# Editing a minibinder against a Methanosarcinales nucleotidyltransferase

Our target is a nucleotidyltransferase from Methanosarcinales.

Target sequence: MLTRKQIEKIALKNRVSLFTQERDYVQAVYLSLLYSKTIGLIAASLDHIFAEKVRALLVRGMARDLYDLWFLLERRVKPDIELINSKLALYDKSYSSEEMSERIAQLEKGWSKDLLPLLGVVVPYEVAAKRVVDGLMSVS

Starting binder sequence: DLDELEEILDSTDDSDLETLKAIKRELIKLKKKQGGPPSAREIKVLQKLFEKFLKWAEKSDISPEQLSILVEIAEIAMEILSN

The structures and binding effects here are model predictions, and experiments might show something different.

## Glu58→Tyr and Pro64→Glu

We begin with Glu58→Tyr in the binder's helix 3 and Pro64→Glu in helix 4, and this mutant is expected to be a much weaker binder. Tyr58 rests against target His48, as the glutamate did. Glu64 gains salt bridges to target Arg55 and Arg60, but the backbone hydrogen bond to target Lys53 disappears. Perhaps proline's rigidity matters more than the added charge pairing, though we cannot separate the edits. The starting design remains our baseline.

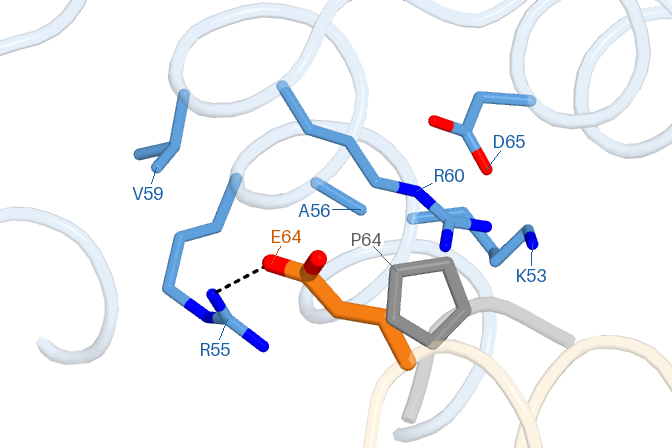
Pro64→Glu near target Lys53, Arg55 and Arg60, with the old side chain gray, the new one orange and target residues blue. These views use one predicted model apiece and draw its polar contacts as dashes; the description keeps to bonds found in a majority of the models.

## Glu75→Ile

With Glu75→Ile, in helix 4, we expect a weaker binder. The glutamate lies against target Phe71 and forms a salt bridge with target Arg75. Isoleucine still touches the arginine, but it cannot pair with the charge and loses the ring contact. Binder Ser68 also gives up its hydrogen bond to target Lys53, so the cost may be spread out.

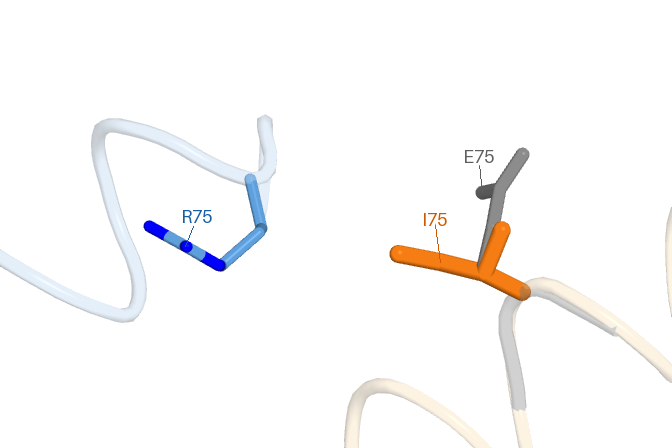
Glu75→Ile beside target Arg75, with the old binder laid onto the new pose.

## Leu46→Ile and Met78→Lys

Now take Leu46→Ile in helix 3 together with Met78→Lys in helix 4. This mutant is expected to be a stronger binder. Where leucine only grazes target Thr38, isoleucine, which branches closer to the backbone, settles against it. Lys78 keeps methionine's contact with target Ile42, presumably through its hydrocarbon stem.

The whole binder also shifts. Its Ala57 and Ile62 reach target Ile49, and its Phe50 gains a backbone hydrogen bond to target Ser45, while Pro64 leaves target Lys53 and Ala56. The benefit may come from this new seating, and neither edit can claim it alone. We carry both forward as the baseline.

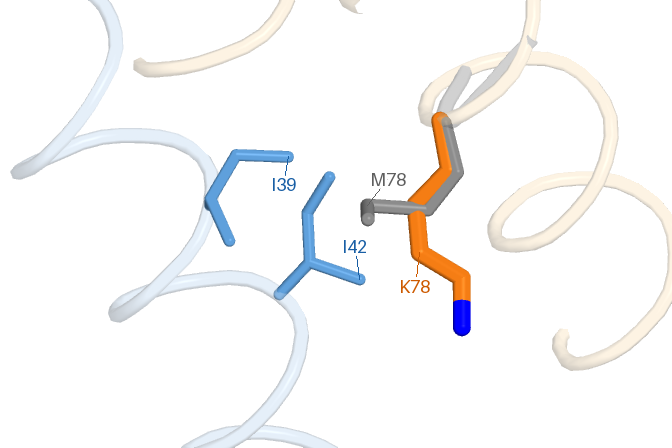
Met78→Lys near target Ile39 and Ile42, with the old binder superimposed on the new pose.

## Phe50→Ser

Phe50→Ser, in helix 3, is predicted to give a far weaker binder. The phenylalanine ring covers target Leu41 and Ile42, both hydrophobic. Serine contacts target Thr38 and Leu41 but loses Ile42 and the backbone hydrogen bond to Ser45. A small polar side chain probably leaves this greasy patch poorly covered, and Phe50 stays.

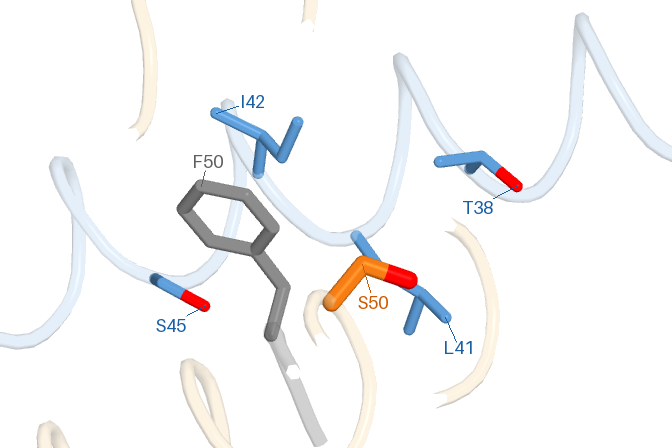
Phe50→Ser among target Thr38, Leu41, Ile42 and Ser45.

## Ala40→Met and Leu81→Trp

Combine Ala40→Met in helix 3 with Leu81→Trp in helix 4, and we expect a much weaker binder. In the baseline, Ala40 skims target Tyr30, Leu31 and Leu34, while Leu81 nestles against target Tyr35, Thr38 and Ile39. The mutant cannot be placed reliably, so we have no new contacts to read. Both edits add bulk, and crowding at either site is plausible.

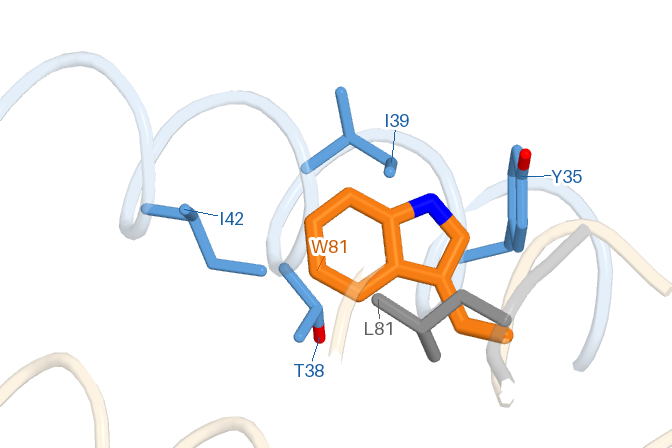
Leu81→Trp near target Tyr35, Thr38 and Ile39, with the mutant laid onto the baseline pose.

## Ala57→Gln and Ala74→Ile

Here Ala57→Gln in helix 3 comes with Ala74→Ile in helix 4, and the prediction is a substantially weaker binder. Ile74 makes fuller contact with target Ile42 and Leu46 than alanine does. But Gln57 only brushes target His48 and Ile49, whereas Ala57 sits against Ile49, and binder Leu70 loses that same partner. Disturbed packing around target Ile49 may outweigh the gain, although either edit could be responsible.

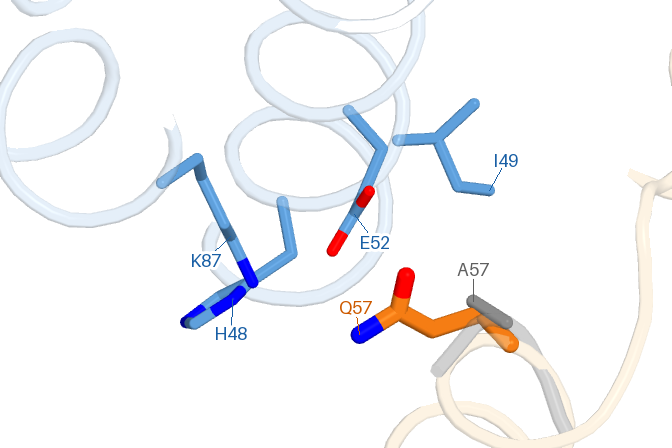
Ala57→Gln beside target His48, Ile49 and Glu52.

## Leu70→Met

The helix 4 edit Leu70→Met is expected to make a stronger binder. Both side chains contact target Ile49, so the partner alone doesn't explain it. Methionine is unbranched and flexible, and may fit that surface more comfortably. Elsewhere, binder Gln47 gains a hydrogen bond to the backbone of target Leu34 and binder Pro64 meets target Asp68, while Phe50 loses its backbone hydrogen bond to target Ser45. Met70 joins the baseline.

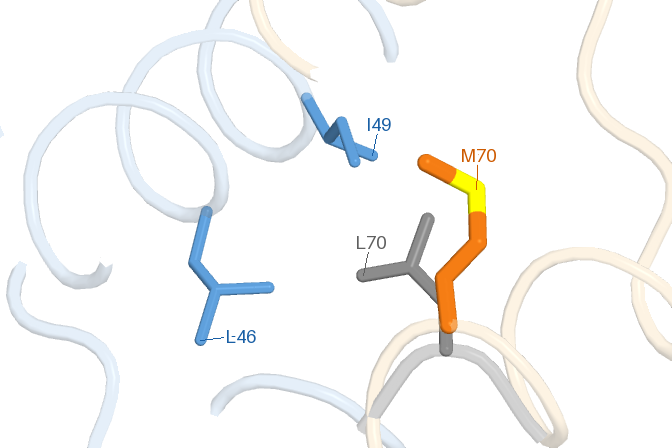
Leu70→Met next to target Leu46 and Ile49.

## Ser68→Leu

Staying in helix 4, Ser68→Leu gives a mutant we expect to be a far weaker binder. Serine hardly reaches target Phe71, and leucine makes real contact with the ring. But notice the rest of the binder: Ile62 loses target Ile49, and Pro64 loses target Tyr67 and Asp68. Making room for leucine seems to lift its neighbours away, so Ser68 stays.

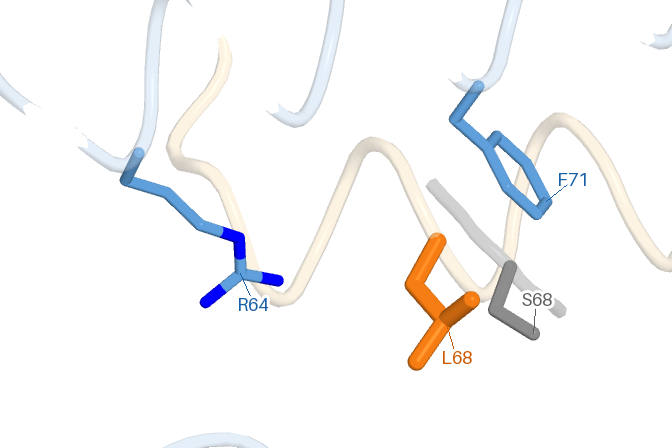
Ser68→Leu with target Arg64 and Phe71.

## Leu54→Ile and Pro64→Ala

Leu54→Ile in helix 3, paired with Pro64→Ala in helix 4, is expected to yield a much weaker binder. Ile54 keeps leucine's partners, target Ala44, Ser45 and His48. Proline lies against target Arg64, Tyr67 and Asp68, whereas alanine makes only glancing contacts, and binder Ile62 comes off target Ile49. That points toward the proline as the costlier loss, but neither mutant that replaces it does so in isolation.

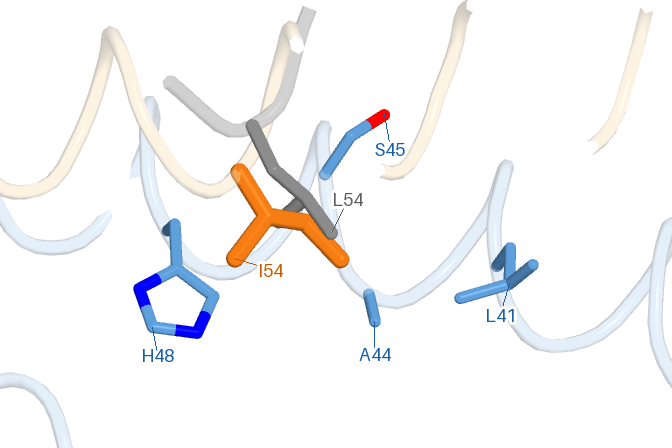
Leu54→Ile near target Ala44, Ser45 and His48.

## Asp61→Asn and Ala77→Ser

For Asp61→Asn, in the loop between helices 3 and 4, plus Ala77→Ser in helix 4, we expect a far weaker binder. Asp61 forms salt bridges with target Lys53, Arg60 and Arg64. Asparagine is similar in size but neutral, and holds no lasting contact with the target. Binder position 77 stays at the fringe of target Ile42 either way. The lost charge is the likelier cause, though the edits come together and binder Gln47 also loses its hydrogen bonds to target Leu34 and Thr38.

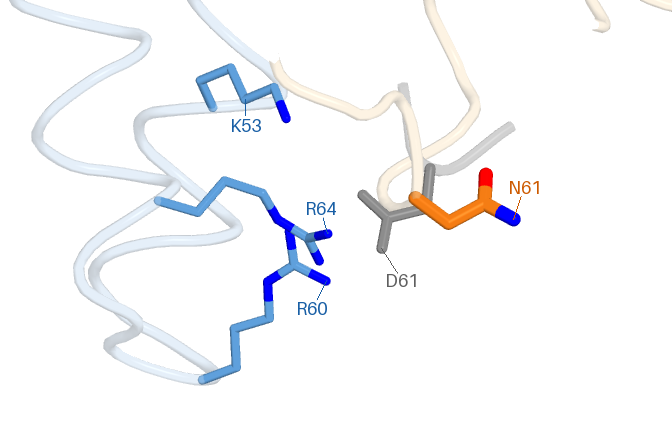
Asp61→Asn with target Lys53, Arg60 and Arg64.

## Ile62→Ser

In the same loop, Ile62→Ser is predicted to make a weaker binder. The backbone hydrogen bond to target Lys53 survives, but the side-chain contact with target Ile49 goes, and binder Pro64 slips off target Asp68. Binder Phe50 regains its backbone hydrogen bond to target Ser45, apparently too little to repay the lost hydrophobic packing. We keep Ile62.

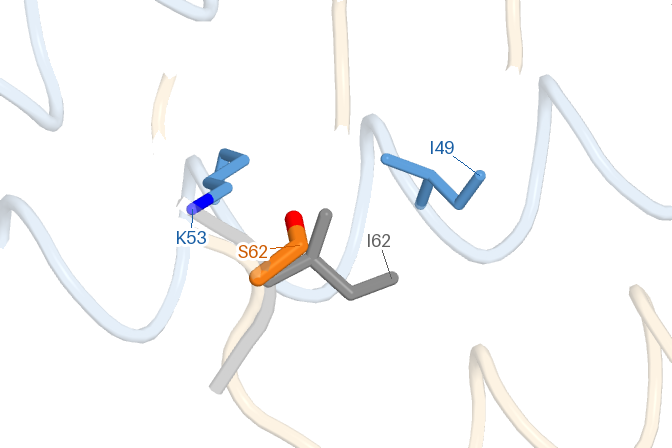
Ile62→Ser beside target Ile49 and Lys53.

## Leu81→Tyr

Near the end of helix 4, Leu81→Tyr is expected to produce a much weaker binder. Leucine fits against target Tyr35, Thr38 and Ile39, and with tyrosine no trustworthy arrangement of the complex emerges. The site may lack room for an aromatic ring. That would also fit the earlier tryptophan mutant, and this time there is no accompanying edit to share the blame.

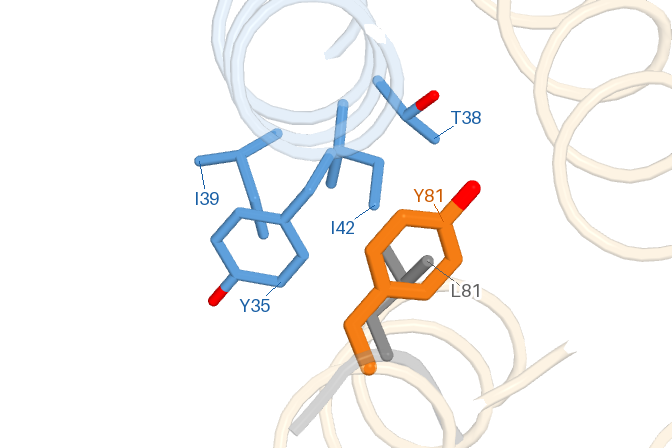
Leu81→Tyr near target Tyr35, Thr38 and Ile39, with the mutant overlaid on the baseline pose.

## Ala57→Gly and Leu67→Ile

Put Ala57→Gly in helix 3 alongside Leu67→Ile in helix 4, and the expectation is a far weaker binder. Ala57 touches target His48 and Ile49, and Leu67 sits among target Ile49, Asp68, Phe71 and Leu72. The mutant's placement is too uncertain to interpret. Glycine removes a methyl group and tends to loosen helices, while isoleucine moves a branch point, so either could spoil a close fit.

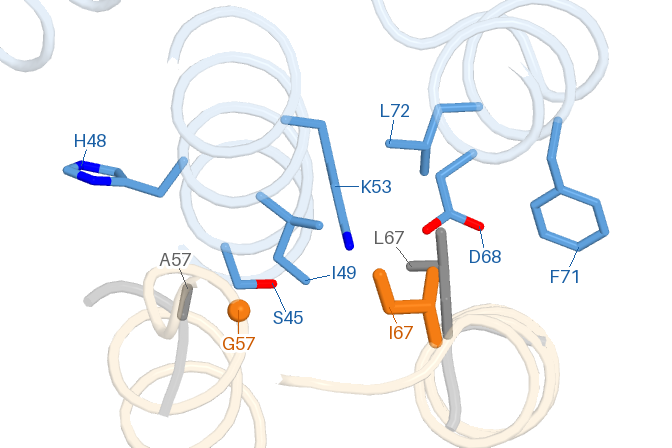
Ala57→Gly and Leu67→Ile, laid onto the baseline pose, near target His48, Ile49, Phe71 and Leu72.

## Glu51→Lys

Glu51→Lys reverses a charge in helix 3, and the mutant is expected to bind about as well as the baseline. Both side chains lean on target Leu41. Lysine also comes near the like charge of target Lys37, at no evident cost, perhaps because the charged tips can turn toward water. The baseline keeps Glu51.

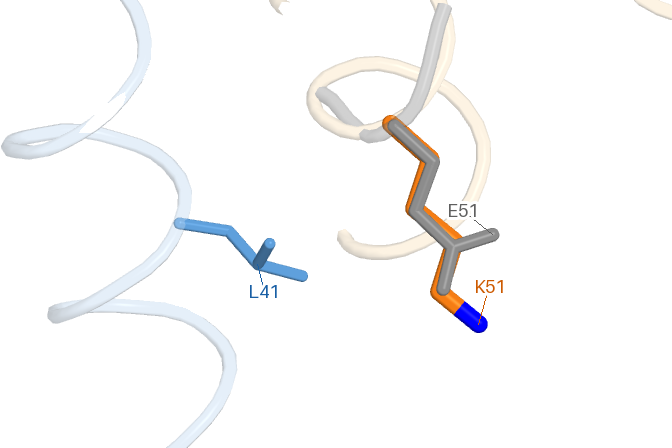
Glu51→Lys beside target Leu41.

## Phe50→Leu and Leu67→Trp

With Phe50→Leu in helix 3 and Leu67→Trp in helix 4, we expect a much weaker binder. One edit shrinks the side chain covering target Leu41 and Ile42, and the other puts a large ring system where leucine meets target Ile49, Phe71 and Leu72. We get no dependable bound structure, so underfilling one site and overfilling the other both remain possible.

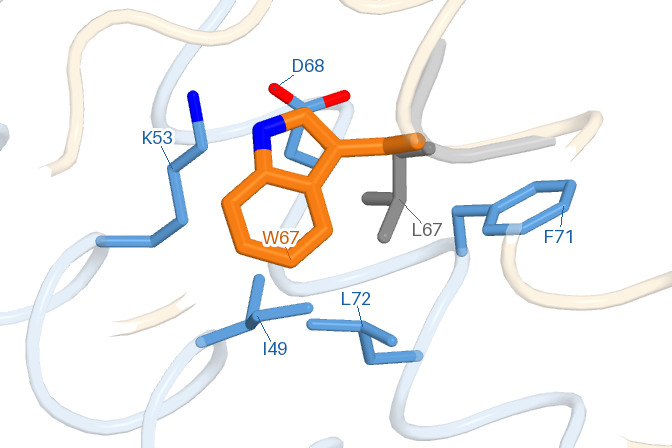
Leu67→Trp among target Ile49, Asp68, Phe71 and Leu72, with the mutant placed on the baseline pose.

## Leu67→Lys

On its own, Leu67→Lys is predicted to give a far weaker binder. Leucine's neighbours include target Asp68, so you might imagine a salt bridge, but the mutant finds no convincing position on the target. The other target neighbours, Ile49, Phe71 and Leu72, are hydrophobic, and burying a charge among them is probably expensive.

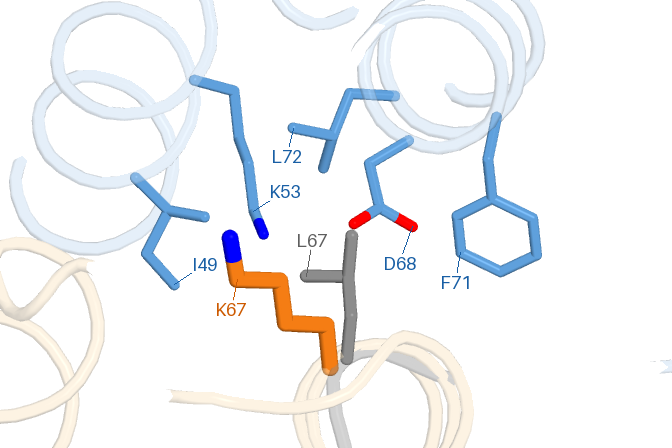
Leu67→Lys, superimposed on the baseline pose, with target Ile49, Asp68, Phe71 and Leu72.

## Leu67→Tyr

The Leu67→Tyr mutant is expected to be a much weaker binder. Its position on the target is unresolved, so we cannot say what replaces leucine's contacts. Tyrosine offers hydrophobic surface, but it is longer, flatter and tipped with a hydroxyl. Together with the other edits here, this suggests that the site selects for shape as well as greasiness. Leu67 stays.

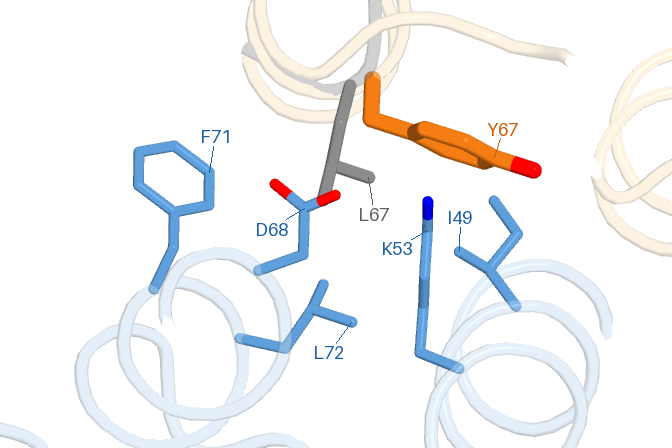
Leu67→Tyr, overlaid on the baseline pose, near target Ile49, Asp68, Phe71 and Leu72.

## Leu46→Ile, Leu70→Met and Met78→Lys together

Our best design carries Leu46→Ile, Leu70→Met and Met78→Lys. It is expected to be a much stronger binder than the starting design, and its interface is predicted with confidence.

Final binder sequence: DLDELEEILDSTDDSDLETLKAIKRELIKLKKKQGGPPSAREIKVIQKLFEKFLKWAEKSDISPEQLSIMVEIAEIAKEILSN

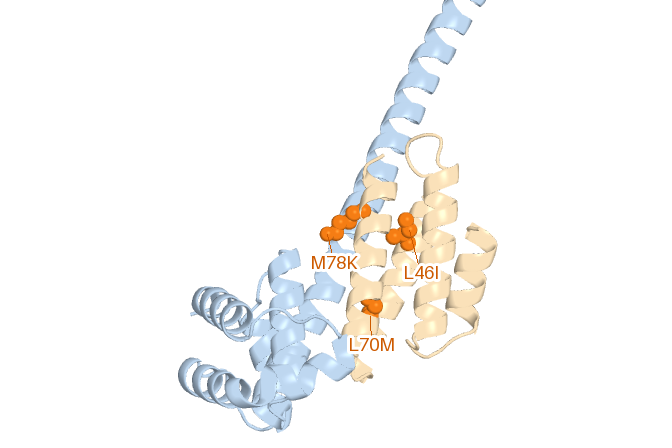
The final complex, with the target pale blue, the binder pale orange and the side chains from Leu46→Ile, Leu70→Met and Met78→Lys as orange spheres.

So what does this target want? The predictions favor a pair of helices with closely fitted hydrophobic side chains: Phe50 over target Leu41 and Ile42, Leu67 among target Ile49, Phe71 and Leu72, and Leu81 against target Tyr35, Thr38 and Ile39. Around target Ile49 they favor a flexible Met70, a hydrophobic Ile62 and probably a small Ala57. Binder Ile46 and Lys78 are favored as a pair.

On the polar side, binder Lys44 hydrogen-bonds to target Tyr30, and binder Gln47 to target Leu34 and Thr38, though neither is tested by an edit. Paired edits suggest keeping a negative Asp61 facing target Lys53, Arg60 and Arg64, with the binder's rigid Pro64 nearby. Glutamate is preferred to isoleucine at binder position 75, while position 51 accepts either charge.

The predictions argue against serine at binder positions 50 and 62, lysine or aromatic rings at 67, aromatic rings at 81 and leucine at 68. They favor preserving the fit of the whole binding face over adding a local contact that displaces its neighbours.